The binder covered a largely nonpolar patch near the C-terminus of its target, a DUF2267 domain-containing protein from Actinomycetota. This surface ran along a helix and into a proline-rich loop, with acidic side chains scattered among the hydrophobic ones.

Target sequence: MRYQELLDEVRRAGVPEPVEVTVSAVLTALGEELPSGTAGYLAPNLPTEVGSRVRRRRPSDDEGAHMDRSRFLYRVAQRGGCEPDEAGERVRTVLTAVAHGVPDAVMVDVAVAVPEDLLDLIPAPPGRI

Starting minibinder, 63 residues: SRGKRTIERMLADQDRTLAATGDITLFWAMTIDLFRYIKREGLDQYAKAAFDGVVAILEKARQ

The predicted pose of the binder on its target:
């Protein structure tokens, strides 16, 4: 998918400027939750400008220092410059735009790899659902 | 073969439940349960087919 198409979809969904900050915040936080194999599968399907953010390694990435939902959303809010209670919608908005641009198999791989308490943030398939 | 039939039933249940409810969060939870079953029962030879089945349900729901 192209970077400007991703940004435009997020912008059309009502995310405040600079939308680049919100996109980066969500994808960096998601990459920290994903196993490196899943991040490596997701990243090539993203625009080059953001793919490195998903592959960003935490010091404990392979050791499975699991975040709960509240800490995940706090990190999104801090990086994105929004309130914690806005972060969930920011995550769903960005991931919806990503889901439009990647094969469904990629989204299945992401959904089975994230901590279970984040599942409500993983979007429906694009289209009639 | 009993494990394969159980996987097929679980996929059919996911398909019907998504069609009836549209509940994507429940669909993801059922997907996780499917792969937990596969791992627990040592059914890894069916893991790819199960994954492809999950994707096919999503692709059907998009249409």
């Amino acid at each position: 998918m192209r970077y400007q198409e991703l940004l435009d979809e997020v912008r059309r969904a009502g995310v405040p400027e600079p939308v680049e900050v919100t996109v980066s915040a969500v994808l960096t936080a998601l990459g920290e939750e994903l196993p490196s194999g899943t991040a490596g599968y997701l990243a090539p399907n993203l625009p080059t400008e953001v793919g490195s953010r998903v592959r960003r390694r935490r010091p404990s990435d392979d050791e499975g220092a699991h975040m709960d939902r509240s800490r995940f959303l706090y990190r999104v809010a801090q990086r994105g410059g929004c309130e914690p209670d806005e972060a969930g919608e920011r995550v769903r908005t960005v991931l919806t735009a990503v889901a439009h641009g990647v094969p469904d198999a990629v989204m299945v791989d992401v959904a089975v790899a994230v901590p279970e308490d984040l599942l409500d943030l993983i979007p429906a398939p694009p289209g009639r659902i | 073969s009993r494990g394969k039939r159980t996987i097929e039933r679980m996929l059919a249940d996911q398909d019907r439940t998504l069609a009836a409810t549209g509940d994507i969060t429940l669909f993801w939870a059922m997907t996780i349960d499917l792969f937990r079953y596969i791992k627990r029962e040592g059914l890894d030879q069916y893991a790819k087919a199960a994954f492809d089945g999950v994707v096919a349900i999503l692709e059907k729901a998009r249409q």

The binder faced the target with its second and third helices. Each mutant was compared with the parent, meaning the best design up to that point. All structures and binding outcomes described here were computed, and none was measured.

## Mutant 1: I32L and K48R

Binder Ile32, on helix 2, rested against target Leu119, while Lys48, on helix 3, had no consistent partner. The double mutant came out far ahead in the prediction and became the parent.

Leu32 still met target Leu119, and Arg48 grazed target Asp109. The binder also shifted: its Trp28 gained contact with target Pro123, Ala124 and Pro125, while its Ile24 left Ala124 and its Thr25 left Leu119 and Asp120. Better seating of the tryptophan against the loop may have driven the gain, but neither mutation could be credited separately.

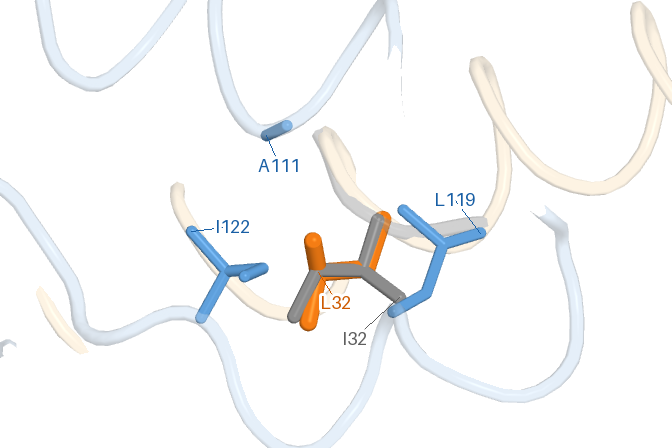
I32L near target Ala111, Leu119 and Ile122, with the old binder overlaid on the new pose, the old side chain gray, the new one orange and target residues blue. Only one of the repeated predictions is pictured each time, with dashes for its possible hydrogen bonds; only those that persist from model to model count as bonds in the text.

## Mutant 2: W28R and V54L

Binder Trp28 lay against target Val108, Ala111, Pro123, Ala124 and Pro125, and hydrogen-bonded to the backbone of Ile122. Binder Val54 touched Val108 from helix 3. Together, the mutations were predicted to impair binding severely.

The mutant could not be placed reliably on the target. Putting a flexible, charged arginine where a broad ring had filled a nonpolar site was a plausible cause, although the larger leucine may also have contributed.

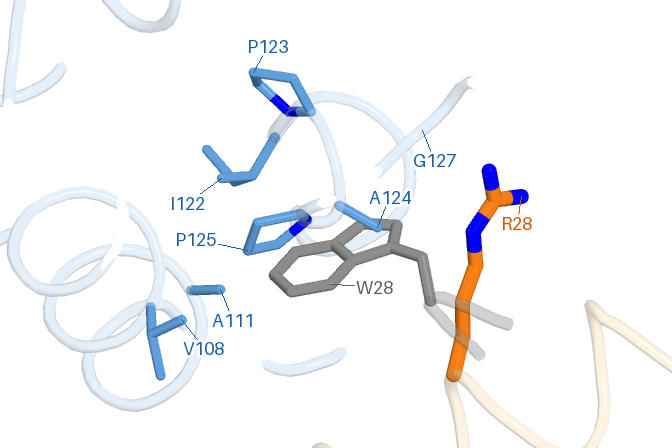
W28R with target Val108, Ala111 and the loop from Ile122 to Pro125.

## Mutant 3: R36V and V54W

In the parent, Arg36 on helix 2 leaned on target Glu116, and Val54 met target Val108. By the model, this mutant was much less likely to bind.

No dependable complex emerged. Valine lacked arginine's reach and charge, and tryptophan may have been too bulky for the space at position 54. Either change, or both, could have been responsible.

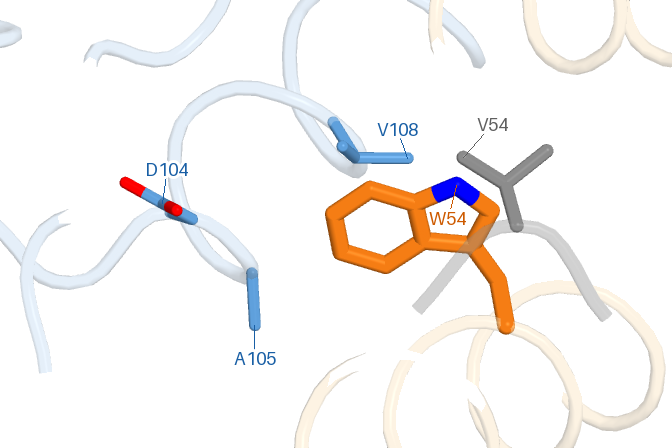
V54W beside target Asp104, Ala105 and Val108.

## Mutant 4: L58I

Binder Leu58, on helix 3, made only glancing contact with target Val108 and Pro125. Exchanging it for its isomer was predicted to be very damaging.

The binding geometry became uncertain, a larger effect than those light contacts explained. Isoleucine branches closer to the backbone and favors helices less, so it may have disturbed the binder's own packing.

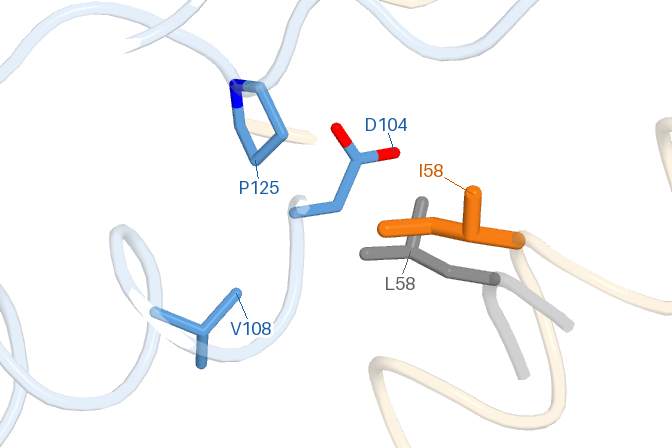
L58I near target Asp104, Val108 and Pro125.

## Mutant 5: R36E

This mutation reversed the charge of binder Arg36, which lay against target Glu116. The mutant fell far behind the parent in the prediction.

There was no trustworthy pose to inspect, but repulsion between the two glutamates was a reasonable inference. Both this mutation and the earlier R36V removed a positive charge beside an acidic target residue.

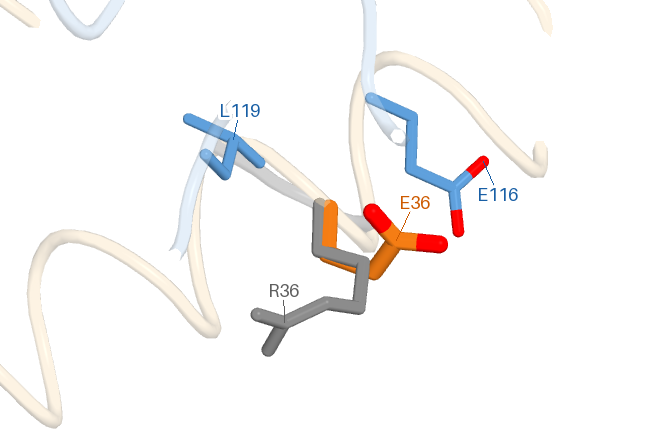
R36E overlaid on the parent's pose, with target Glu116 and Leu119.

## Mutant 6: W28Y

Tyrosine replaced binder Trp28, whose ring bridged the target helix at Val108 and Ala111 and the loop from Ile122 to Pro125. The change was predicted to be highly harmful.

The model found no convincing placement, so an aromatic ring alone was apparently insufficient. Tyrosine probably could neither cover the same area nor put its hydroxyl where the indole NH had bonded to the target backbone.

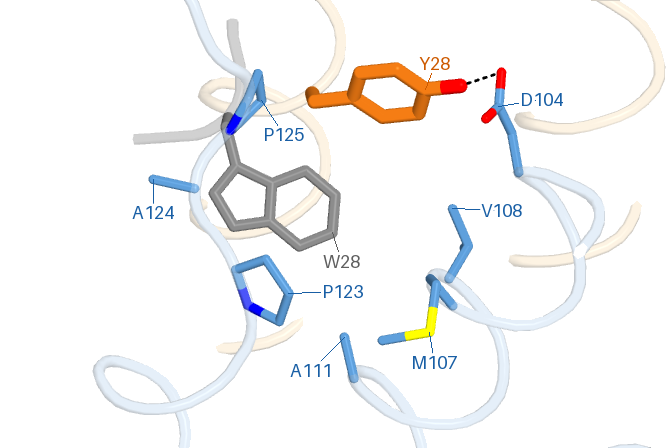
W28Y among target Met107, Val108, Ala111 and Pro123 to Pro125.

## Mutant 7: K39R

Binder Lys39, on helix 2, hydrogen-bonded to the backbone of target Val112 and Val114 and lay along Glu116 and Leu119. With arginine there, the design was far less likely to bind, by the model.

Arg39 held no lasting contact, and the binder moved. Its Trp28 traded target Pro123 to Pro125 for Leu119, while its Ile24 and Thr25 returned to target Ala124 and Asp120, much as in the starting design. Since the charge was unchanged, the likely issue was shape: lysine's compact ammonium group could fit among backbone carbonyls where a broad guanidinium might not.

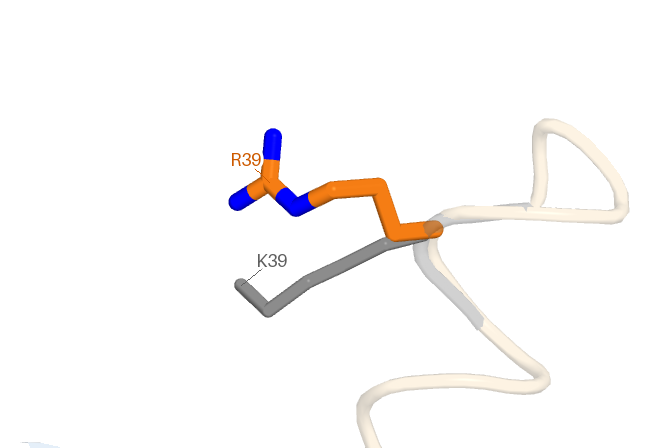
K39R with the parent overlaid on the new pose and no target residue near enough to draw.

## Mutant 8: K39H

Histidine next replaced the same Lys39, the binder's link to the backbone of target Val112 and Val114. This mutant came out behind in the prediction.

His39 also failed to engage the target. The pose again shifted, with binder Trp28 leaving target Pro123 to Pro125 and binder Ile24 and Thr25 regaining their starting contacts. Shorter and mostly neutral, histidine probably could not reach the carbonyls. Both replacements suggested that the lysine helped set the position of the whole binder.

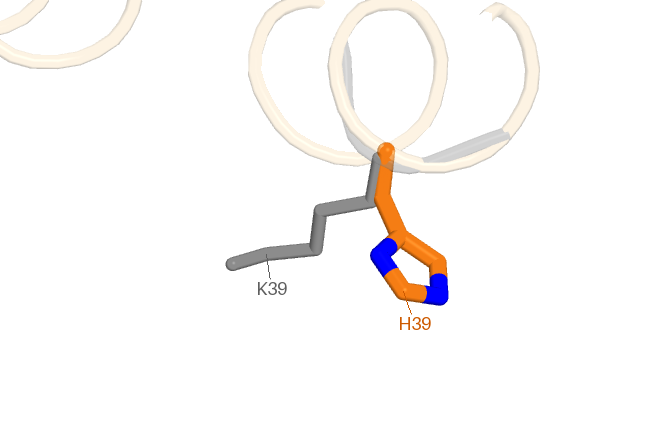
K39H with the parent superposed on the new pose and no target residue within drawing range.

## Mutant 9: R62A

Arg62, near the binder's C-terminus, formed a salt bridge with target Asp104. Trimming it to alanine was predicted to impair binding greatly.

No well-defined complex remained. A methyl group could not pair with the aspartate, which suggested that the salt bridge had secured this end of helix 3.

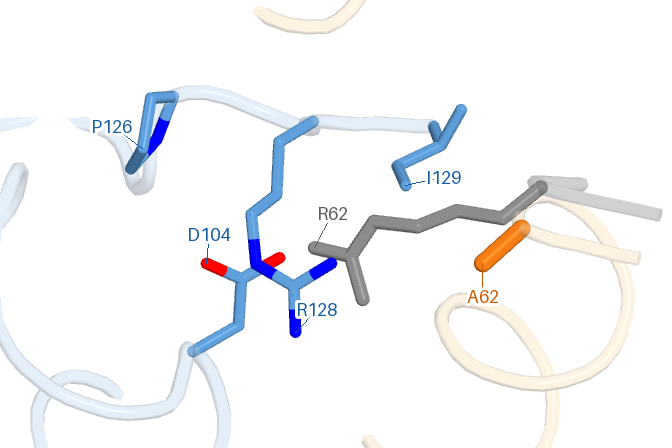
R62A with target Asp104, Pro126, Arg128 and Ile129.

## Mutant 10: F51I

Binder Phe51, on helix 3, spread across target Ala105, Val108 and Asp109. The prediction put the isoleucine mutant far behind the parent.

Ile51 kept target Val108 and Asp109 and reached Val112, but lost Ala105. A flat ring probably covered this helical face more snugly than a smaller, branched side chain, even though both were hydrophobic and both touched it.

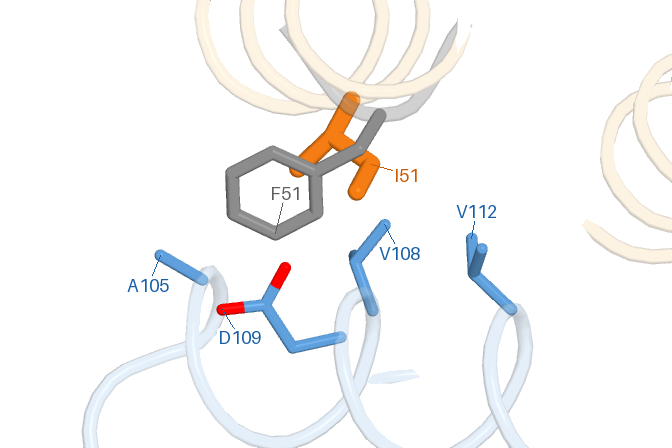
F51I against target Ala105, Val108, Asp109 and Val112.

## Mutant 11: R40K and R62A

Both binder arginines made salt bridges, Arg40 on helix 2 with target Glu116, which it also lay against, and Arg62 with target Asp104. The combination was predicted to be strongly damaging.

The binder's position was left unresolved. Because R62A alone had already caused a large loss, the result showed only that Lys40 did not rescue it.

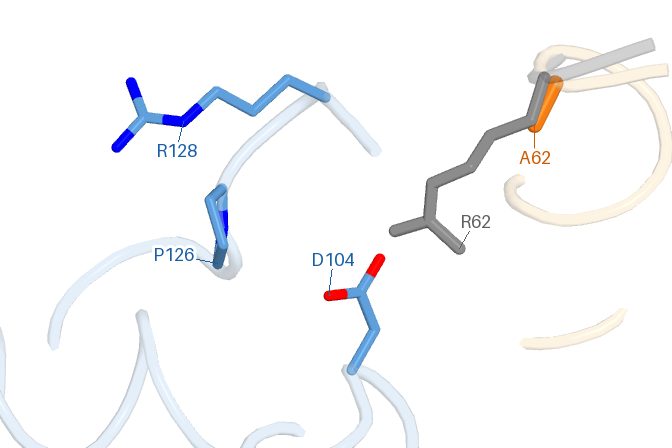
R62A overlaid on the parent's pose, near target Asp104, Pro126 and Arg128.

## Mutant 12: L32F and L58I

Binder Leu32 sat on target Leu119, and binder Leu58 brushed target Val108 and Pro125. By the model, changing both made binding much less likely.

No reliable arrangement was found. Phenylalanine may have crowded the interface, but L58I had been enough for a large loss by itself, so the effect of L32F remained unknown.

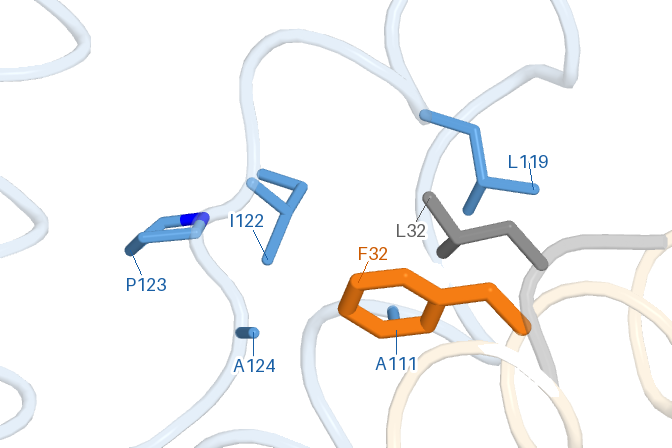
L32F with target Ala111, Leu119 and Ile122 to Ala124.

## Mutant 13: A47W

Binder Ala47, on helix 3, only just reached target Val112. Enlarging it to tryptophan was predicted to be harmful.

Trp47 found no stable partner. The binder slid so that its Trp28 left target Pro123 to Pro125 for Leu119, and its Ile24 and Thr25 met target Ala124 and Asp120. The large ring may not have fitted the parent's pose. As with the Lys39 mutants, a poorer prediction accompanied the loss of Trp28's packing on the loop.

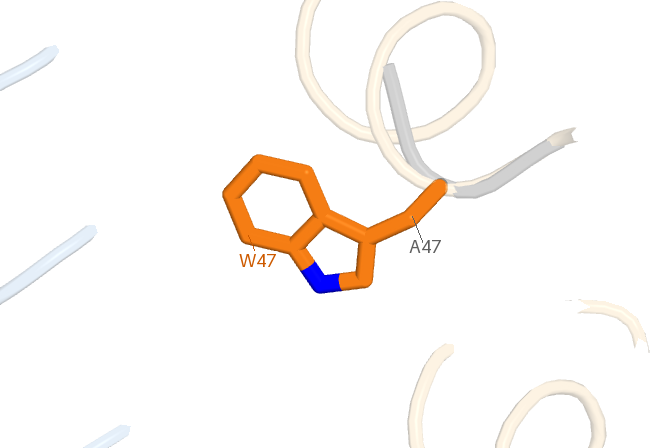
A47W with the parent overlaid on the new pose and no target residue close enough to show.

## Mutant 14: T25D

Binder Thr25, early in helix 2, had no persistent target contact in the parent. Aspartate there was predicted to improve binding substantially, and this mutant became the parent, carrying I32L and K48R with it.

Asp25 only skimmed target Ala124, so its contacts did not account for the gain. A negative charge near the start of a helix can stabilize it, which offered one possible, untested explanation.

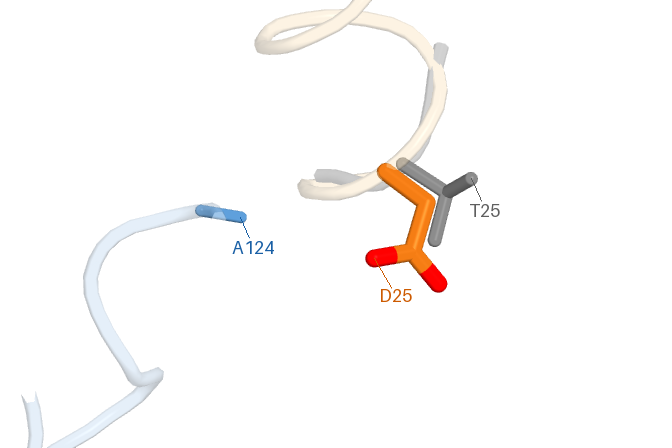
T25D beside target Ala124.

## Mutant 15: V54A

In the new parent, Val54 still pressed on target Val108. The alanine mutant came out far behind in the prediction.

It gave no credible pose, probably because the shorter side chain left a gap in the hydrophobic interface. Leucine and tryptophan had also appeared here in unfavorable mutants, consistent with a valine-sized space, though neither had been tried alone.

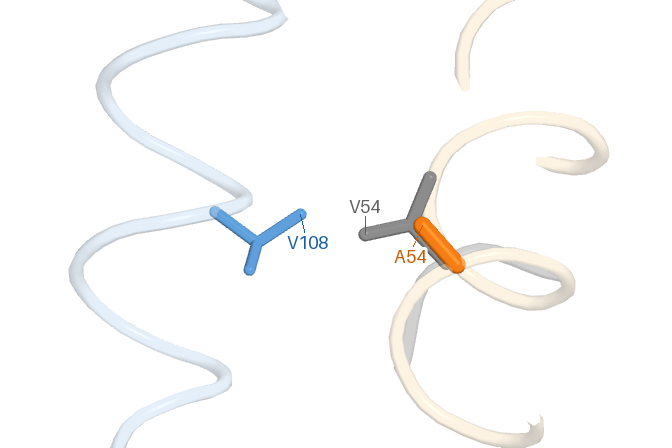
V54A overlaid on the parent's pose, next to target Val108.

## Mutant 16: W28I

Isoleucine replaced binder Trp28, which still touched target Val108, Ala111 and Pro123 to Pro125 and bonded to the backbone of Ile122. The mutation was predicted to be severely damaging.

The model could not settle on a complex. Isoleucine was nonpolar but offered neither a wide ring nor a side-chain hydrogen-bond donor. Together with the tyrosine and arginine mutants, this suggested that the site depended on the indole's particular shape and donor position.

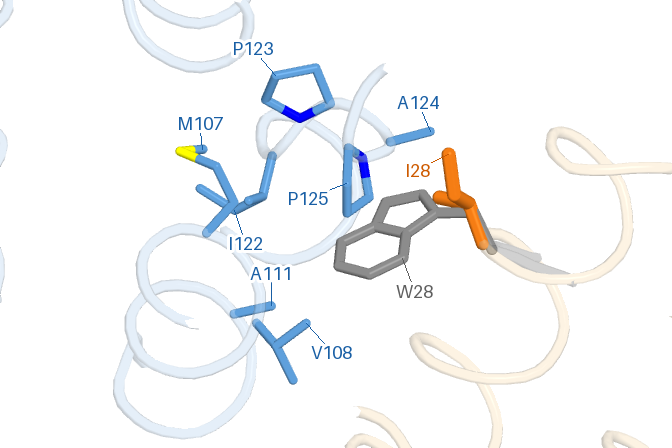
W28I overlaid on the parent's pose, among target Met107, Val108, Ala111 and Ile122 to Pro125.

## The resulting design and the target's preferences

The best design was mutant 14, which combined T25D, I32L and K48R. It came out far ahead of the starting design in the prediction, with a confidently modelled interface.

Final sequence: SRGKRTIERMLADQDRTLAATGDIDLFWAMTLDLFRYIKREGLDQYARAAFDGVVAILEKARQ

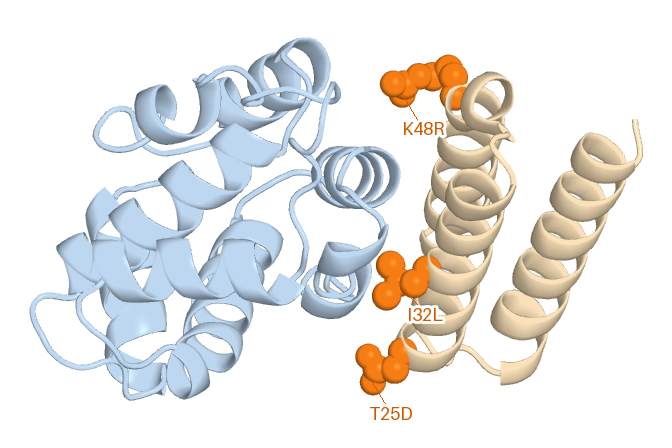
The whole final complex, with the target pale blue, the binder pale orange and side chains that differ from the start as orange spheres.

The predictions favored a closely fitted hydrophobic center built around binder Trp28, seated between the target's helix and proline-rich loop and bonded to the backbone of target Ile122. Around it, the binder placed Phe51, Val54 and Val55 over target Val108, and Leu32 over target Leu119. Binder Phe35, never mutated, spanned target Val108, Ala111, Val112 and Leu119. Shape mattered: the model preferred phenylalanine to isoleucine at binder position 51, valine to alanine at 54, and leucine to isoleucine at 58.

At the rim, the predictions favored positive side chains facing the target's acids. Binder Arg36 and Arg40 met Glu116, Arg62 paired with Asp104, and Arg48 formed a salt bridge with Asp109 in the final complex. Binder position 39 did best with lysine, bonded to the backbone of target Val112 and Val114, while position 25, at the margin of the interface, did better with aspartate than threonine.

The changes to avoid, by the model, were replacing Trp28, shrinking the central hydrophobic residues, adding bulk at position 47, placing an acid opposite target Glu116 and removing the salt bridge to target Asp104. Even conservative exchanges such as W28Y, K39R and L58I carried large predicted costs.